Interviewer: The target is the bacterial ribosome-associated translation inhibitor RaiA: MQFVVQGRHLELTEALKAHCQTRIYDRAIRLVNDSAARMEVELADEFGEKQRSGDKACRIHLRAPGLSPIIVREVRPNMYEAIDLAADRLLEAIRRGLKKRESYSRESIKDLEALPPPITSGAAQKLATE

The starting binder is a nanobody: QVQLVESGGGLVQAGDSLRLSCAASGLTSSIYSMGWFRQAPGREREFVASIGKGGFIFYGTDSVKGRFAISRDNAKNTMYLQMNSLKPEDTAVYYCAASRRRLVGSSYDYWGQGTQVTVSS

Co-folded model of the target and the binder:
């Protein structure tokens, strides 16, 4: 999985980089371990005079083979809190997407068992990138 | 233990492109993350971008967003920084750095000597 983090109107400190790696990447890679997957994270200081939900935003965009694109966004007074909450929502969305994909595969197996021998329907992932 | 050598710097005009290279030698199997930093005269060293073995990419501030791209060739133990649409504000000494740690939350263990990039208007 390619994992890109971008800062916008804030310094991307070593502590923030480590937090993204631990809270987002390390948890997501256990669910979506695919070299064709791409995750983009934007950490932003969104200017606001009176913050009701805060002005630190974490936006995560995941694209992976066999999943619909996932976009989550959290805004909090604390950047670490925004990361934690966005990560939790991302993982929940991944789990829902994987469950839906698994149900589709089970239905396809049932259809194949009821029909003549199938033409090869699933190709293994052949390309890995670093 | 690990030696880092930058190359590809030089004098260019605003709007030009440059590609920086950082070649690692020695105990390169111990390297997890590599990164680019820059320092302009009279300013503090600034984080530009970093890349880890797992394809972890971090970009610094908005000033580099969409103009700079980091990449890594693990077989050659070489990291690259493609710099497009260069501005005079990009003028700095660019330093390569490498870390033995998987997590980037600590100081980099190895540093190169730096390569000068000068962008004239």
């Amino acid at each position: 999985m390619q994992f890109v983090v971008q800062g916008r109107h804030l310094e991307l400190t070593e502590a923030l980089k480590a937090h993204c790696q631990t809270r987002i990447y390390d948890r997501a890679i256990r669910l979506v371990n695919d070299s064709a997957a791409r995750m983009e994270v934007e950490l932003a200081d969104e200017f606001g005079e009176k913050q009701r939900s805060g002005d630190k935003a974490c936006r995560i965009h995941l694209r992976a083979p066999g999943l619909s694109p996932i976009i989550v966004r959290e805004v909090r007074p604390n950047m670490y809190e925004a990361i934690d909450l966005a990560a939790d929502r991302l993982l929940e969305a991944i789990r829902r997407g994987l469950k839906k994909r698994e149900s589709y595969s089970r239905e396809s197996i049932k259809d194949l068992e009821a029909l003549p021998p199938p033409i090869t329907s699933g190709a293994a992932q052949k390309l890995a990138t670093e | 233990q690990v030696q880092l050598v930058e190359s590809g710097g030089g004098l260019v005009q605003a709007g030009d492109s440059l590609r920086l290279s950082c070649a690692a030698s020695g105990l390169t199997s111990s390297i997890y993350s590599m990164g680019w930093f820059r320092q302009a005269p009279g300013r503090e060293r600034e984080f530009v971008a970093s890349i880890g073995k797992g394809g972890f990419i971090f970009y610094g501030t908005d000033s580099v967003k969409g103009r700079f791209a980091i990449s890594r060739d693990n077989a050659k133990n070489t990291m690259y920084l493609q710099m497009n649409s260069l501005k005079p504000e990009d003028t700095a000494v660019y330093y390569c750095a490498a870390s033995r740690r998987r997590l980037v939350g600590s100081s980099y263990d190895y540093w190169g000597q730096g390569t000068q990039v000068t962008v004239s208007s």

Where do they meet?

Designer: All structures and outcomes here are inferred from a prediction model, not measured. Numbering is sequential along each chain; residues we name up to 26 are the target's, and higher ones the binder's. CDR2 pairs backbone to backbone with the target's strand at F3 and V5, while CDR3 lies against the helix running from E14 to D26. Each trial is compared with the parent, the best design so far.

Interviewer: Is the G55H and Y108W variant predicted to strengthen or weaken binding?

Designer: Predicted to strengthen it, so both edits carry forward. In CDR2, H55 keeps glycine's backbone hydrogen bond to target F3. In CDR3, Y108 only grazes E14 and K17, whereas W108 hydrogen-bonds to E14, plausibly through its indole NH. Binder F58, L103 and V104 also gain helix contacts. Neither edit can claim the credit alone.

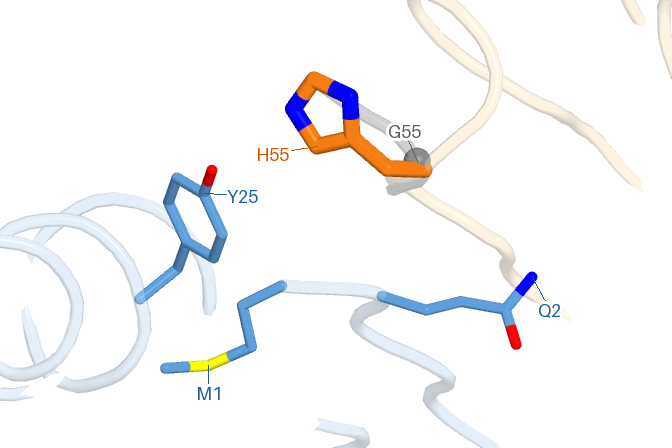
G55H near target M1, Q2 and Y25, with the old side chain gray, the new orange and target residues blue, as in all close-ups. In every panel, a dashed line is a polar contact in that particular model; the text counts only contacts that most of the models share.

Interviewer: Does F56M with I57P leave affinity intact?

Designer: No, predicted affinity drops sharply, and the model cannot place the binder reliably. F56 packs against target F3, Q21 and Y25, and I57 makes backbone bonds to F3 and V5. Proline lacks an amide hydrogen and probably disrupts that pairing, though methionine may contribute.

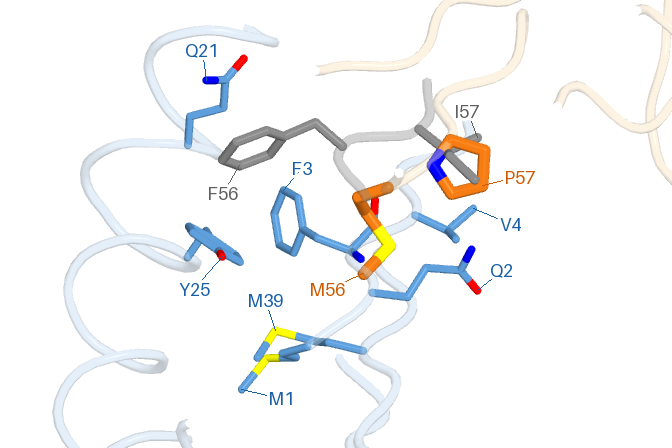
F56M and I57P laid onto the parent's pose, near target F3, V4, Q21 and Y25.

Interviewer: Can you tell me whether F56E with R102S improves or worsens binding?

Designer: Worsens it, in the prediction. E56 still touches target F3 and Y25, but loses Q21 and puts a charge beside aromatic rings. S102, in CDR3, gives up arginine's salt bridge to D26 and only brushes Q21. H55's backbone bond to F3 also disappears. Either edit could be responsible.

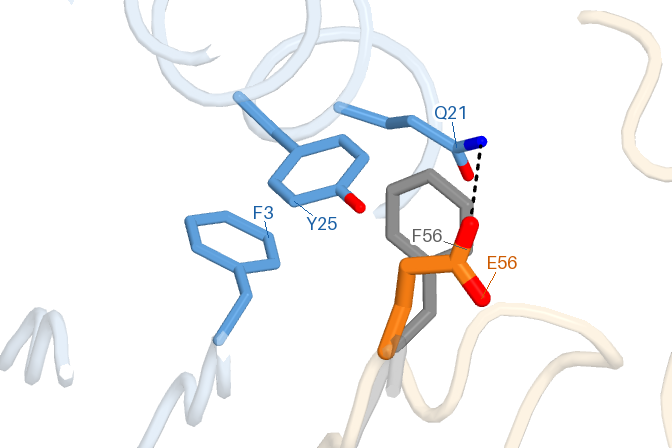
F56E near target F3, Q21 and Y25, with the parent laid onto the new pose.

Interviewer: Is K53R with I57L worth pursuing?

Designer: Yes, it is predicted to bind better and becomes the parent. Neither lysine nor arginine at CDR2 position 53 contacts the target consistently. L57 keeps the backbone pairing and V4 packing and adds Q2, while binder D62 loses a bond to H9's backbone. Leucine may fit the strand better, but its effect isn't isolated.

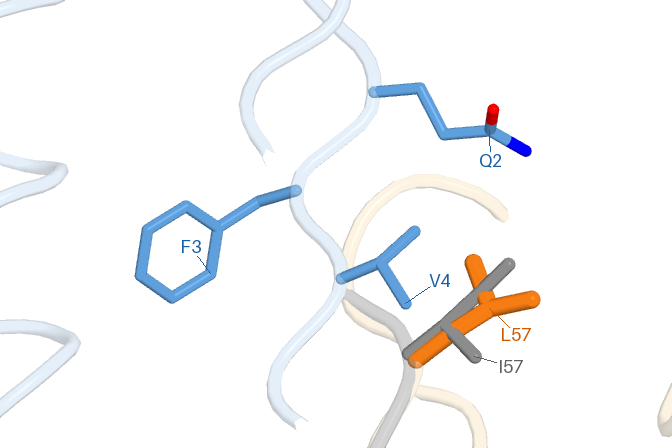
I57L beside target Q2, F3 and V4.

Interviewer: Is F58E harmful or helpful?

Designer: Very harmful, apparently: no dependable complex is predicted. F58 sits in CDR2 between the target's strand and helix, against V5, L12, K17 and Q21. Burying a carboxylate on that largely greasy surface is probably costly, even with K17 nearby.

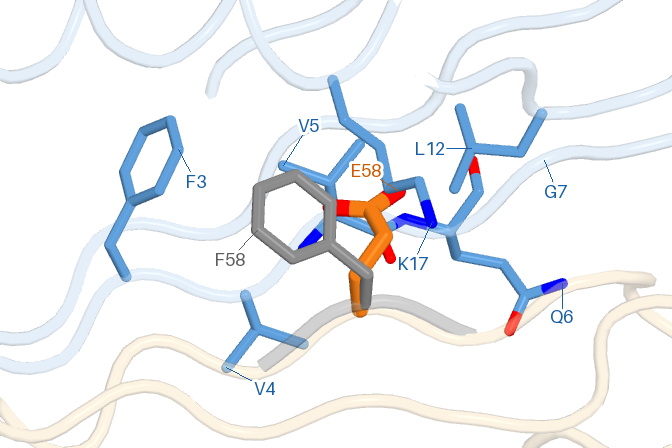
F58E laid onto the parent's pose, near target V5, L12 and K17.

Interviewer: Is R102M with V104T predicted to bind more strongly?

Designer: No, it appears to bind far more weakly, and the pose shifts. M102 trades the D26 salt bridge for packing on Q21. T104 hydrogen-bonds to E14, where valine packed, and F58 loses Q21. The new bond apparently doesn't compensate.

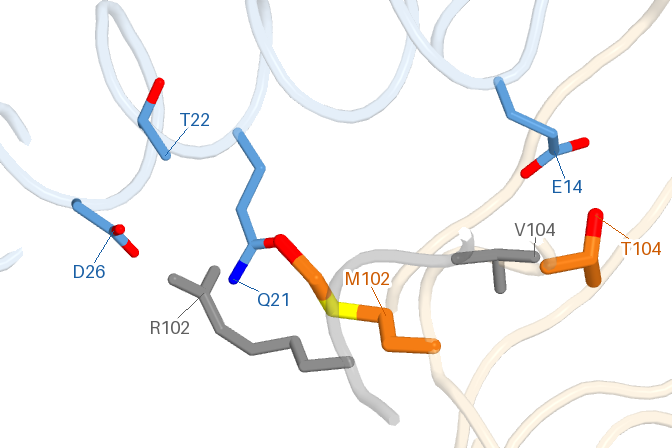
R102M and V104T near target E14, Q21, T22 and D26.

Interviewer: Should H55F strengthen or weaken binding?

Designer: It is predicted to weaken it. Phenylalanine keeps the backbone bond to target F3 and adds packing on Q2, so the contacts don't explain the loss.

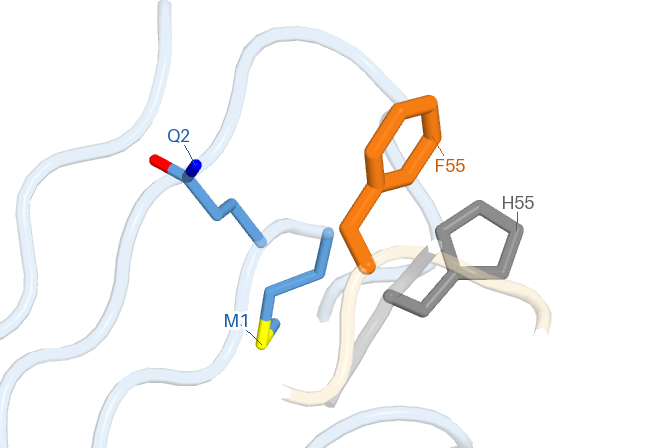
H55F beside target M1 and Q2.

Interviewer: Is affinity intact after S50L?

Designer: No, modelled affinity drops. S50, in CDR2, hardly reaches target K17, and leucine packs against it. F58 gains F3 and V104 bonds to Q21, but F58 loses its Q21 contact, and V104 and W108 stop packing on E14. The extra bulk may displace its neighbours.

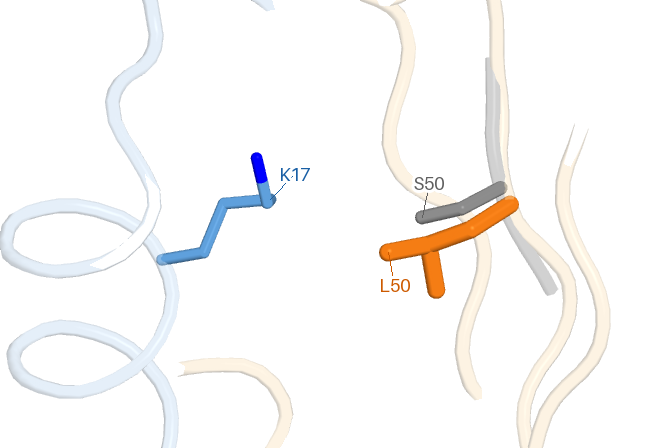
S50L beside target K17.

Interviewer: Does L57M with L103P improve or worsen binding?

Designer: It worsens predicted binding greatly. M57 preserves leucine's contacts. In CDR3, P103 keeps target A18 and Q21 and adds K17, but V104 loses E14 and F58 loses Q21. Proline may distort the loop, although the edits can't be separated.

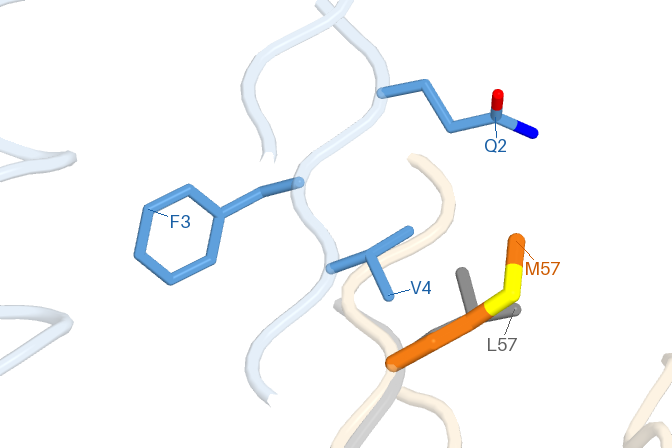
L57M beside target Q2, F3 and V4.

Interviewer: Is F58L with Y59R one to pursue?

Designer: No, it is expected to bind far worse, with no trustworthy pose. In the parent, CDR2's Y59 packs on target V4 and Q6 and makes backbone bonds to V5 and G7. Removing two adjacent rings probably strips too much packing from the strand.

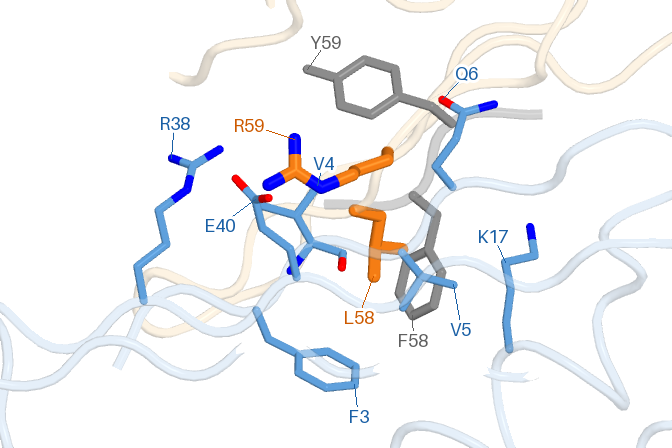
F58L and Y59R laid onto the parent's pose, near target V4, V5, Q6 and K17.

Interviewer: Does F56I harm or help?

Designer: It helps, by the prediction, and carries forward. Isoleucine keeps target Q21 and Y25 but lets go of F3, and F58 loses Q21. Meanwhile H55 gains a hydrogen bond to Y25. The smaller, strand-favoring side chain may let histidine settle there.

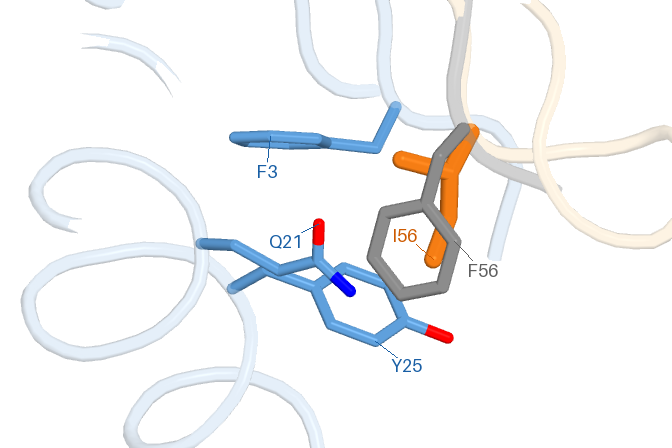
F56I near target F3, Q21 and Y25.

Interviewer: Is F58Q predicted to bind more strongly?

Designer: No, far more weakly, and the model finds no convincing placement. Glutamine is uncharged, so charge isn't the whole problem at this position. Its polar amide probably cannot replace the ring against target V5, L12 and K17.

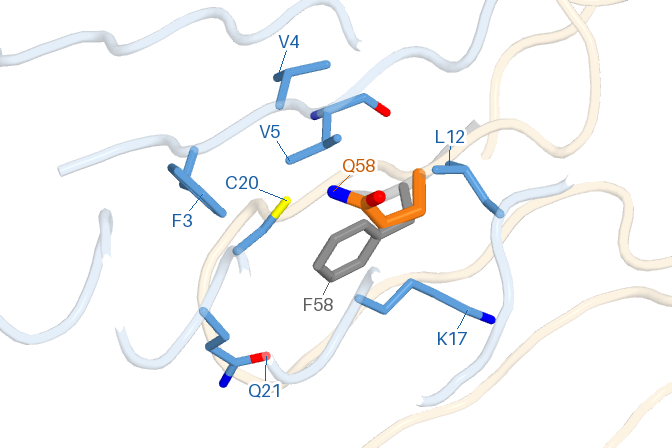
F58Q laid onto the parent's pose, near target V5, L12 and K17.

Interviewer: Would Y59K with R102N strengthen or weaken binding?

Designer: It is predicted to weaken it greatly. K59 retains tyrosine's backbone bonds and its packing on target V4 and Q6. N102 loses the D26 salt bridge and makes no lasting contact, and H55 comes off Y25. That suggests a loosened hold on the helix, without clearing lysine.

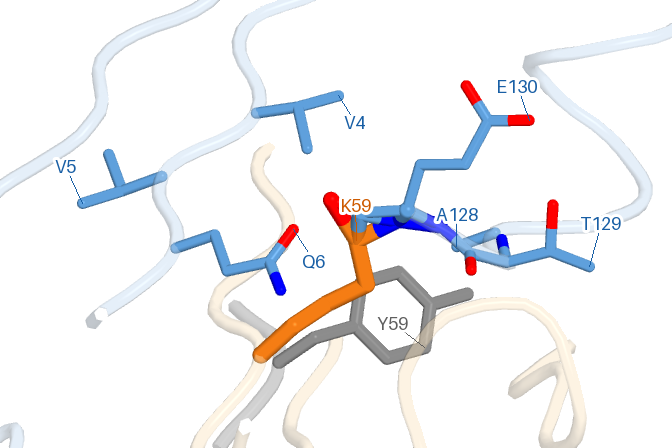
Y59K near target V4, V5 and Q6, with the parent laid onto the new pose.

Interviewer: Does F58S preserve affinity?

Designer: No, computed affinity falls steeply, and the pose is unreliable. Serine is small and polar, so it would leave the space beside target V5, L12 and K17 unfilled.

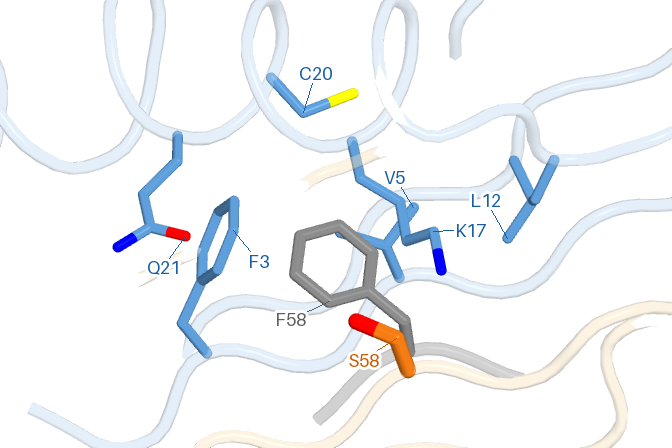
F58S laid onto the parent's pose, near target V5, L12 and K17.

Interviewer: Is binding improved or worsened by H55G with R102P?

Designer: Much worsened, the model says. Restoring glycine keeps the backbone bond to target F3 but removes the hydrogen bond and packing with Y25. P102 loses the D26 salt bridge and scarcely meets Q21, while L103 loses T22 and V104 loses E14. Both loops give up helix contacts, so either edit may matter.

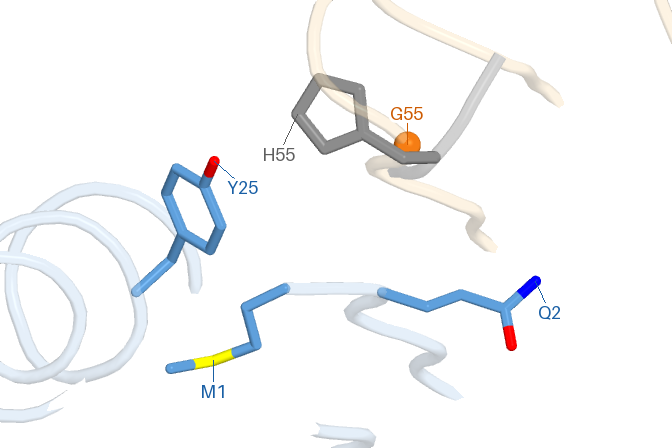
H55G near target M1, Q2 and Y25.

Interviewer: Is R102L with V104T worth taking further?

Designer: No, it is predicted to bind worse. L102 makes a backbone hydrogen bond to target Q21 but cannot pair with D26's charge. T104 only skims E14 and A18, where valine packed on E14, and L103 loses A18. CDR3 seems less well seated.

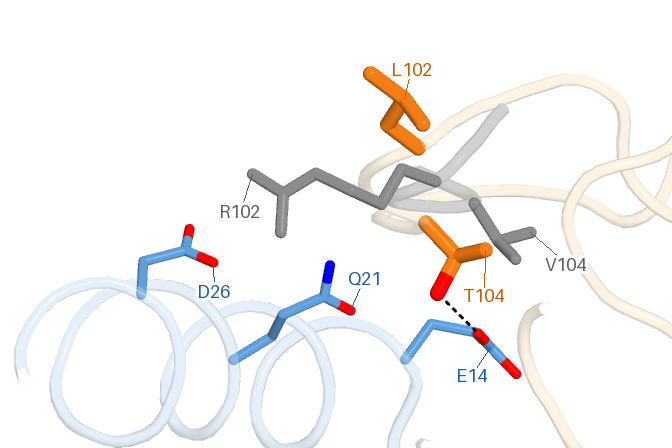
R102L and V104T near target E14, Q21 and D26.

Interviewer: Is L103Y harmful or helpful?

Designer: Harmful, according to the model. Tyrosine covers the same target residues as leucine: A18, Q21 and T22. CDR2 gains contacts with Q2, F3 and Q21, but H55 loses its hold on Y25. The larger ring may nudge the binder out of that arrangement.

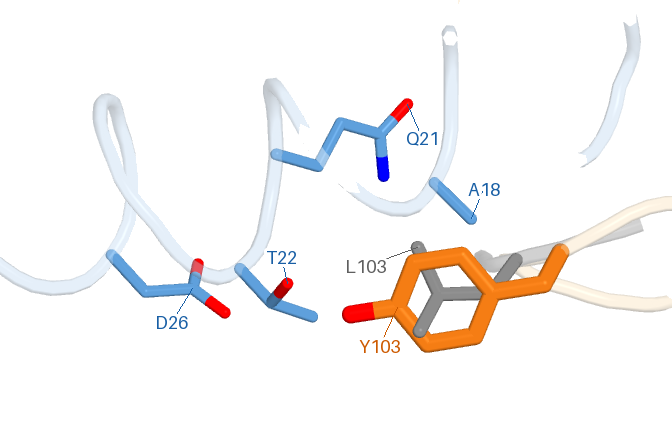
L103Y near target A18, Q21, T22 and D26.

Interviewer: Is Y59H with L103Y predicted to bind more strongly?

Designer: No, far more weakly. H59 keeps the backbone bonds and target Q6 but loses V4. Y103 keeps its packing and adds a hydrogen bond to D26, while H55 again loses Y25. Since L103Y alone costs less, histidine's poorer coverage of V4 probably adds to the damage.

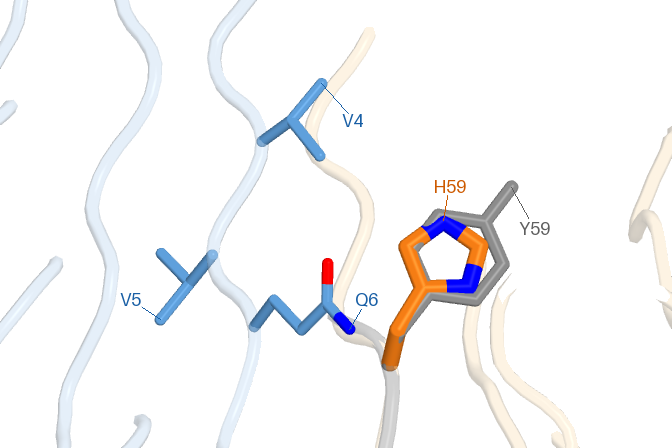
Y59H beside target V4, V5 and Q6.

Interviewer: Which design is best overall?

Designer: The one carrying K53R, G55H, F56I, I57L and Y108W, predicted with a confident interface to bind far better than the start: QVQLVESGGGLVQAGDSLRLSCAASGLTSSIYSMGWFRQAPGREREFVASIGRGHILFYGTDSVKGRFAISRDNAKNTMYLQMNSLKPEDTAVYYCAASRRRLVGSSWDYWGQGTQVTVSS

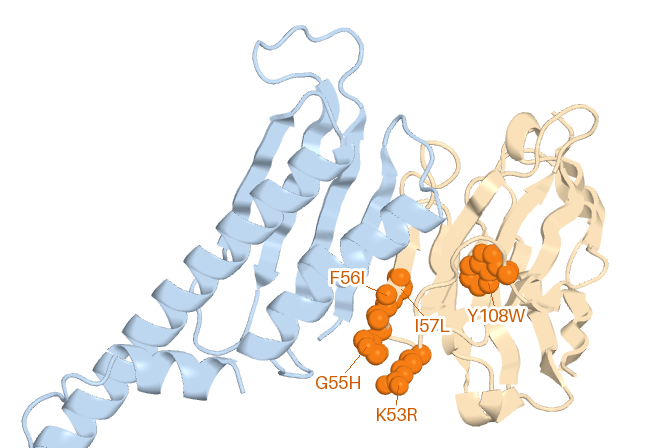
The final complex, target pale blue and binder pale orange, with side chains that differ from the start as orange spheres.

Interviewer: What does this target want from a binder?

Designer: The predictions favor a CDR2 strand paired with target F3, V5 and G7. The clearest preference is phenylalanine at 58, against V5, L12 and K17. Around it they favor histidine at 55 and isoleucine at 56 facing Y25, with leucine at 57 and tyrosine at 59 covering V4.

Along the helix, they favor arginine at 102 for D26, compact hydrophobic side chains at 103 and 104, and tryptophan at 108 for E14. Every variant lacking R102 fares worse, though each carries another edit, and the cases for L57, V104 and W108 also rest on paired edits.

They argue against polar or charged residues at 58, extra bulk at 50 or 103, and probably proline in either contact loop. An added contact doesn't by itself mean better predicted binding.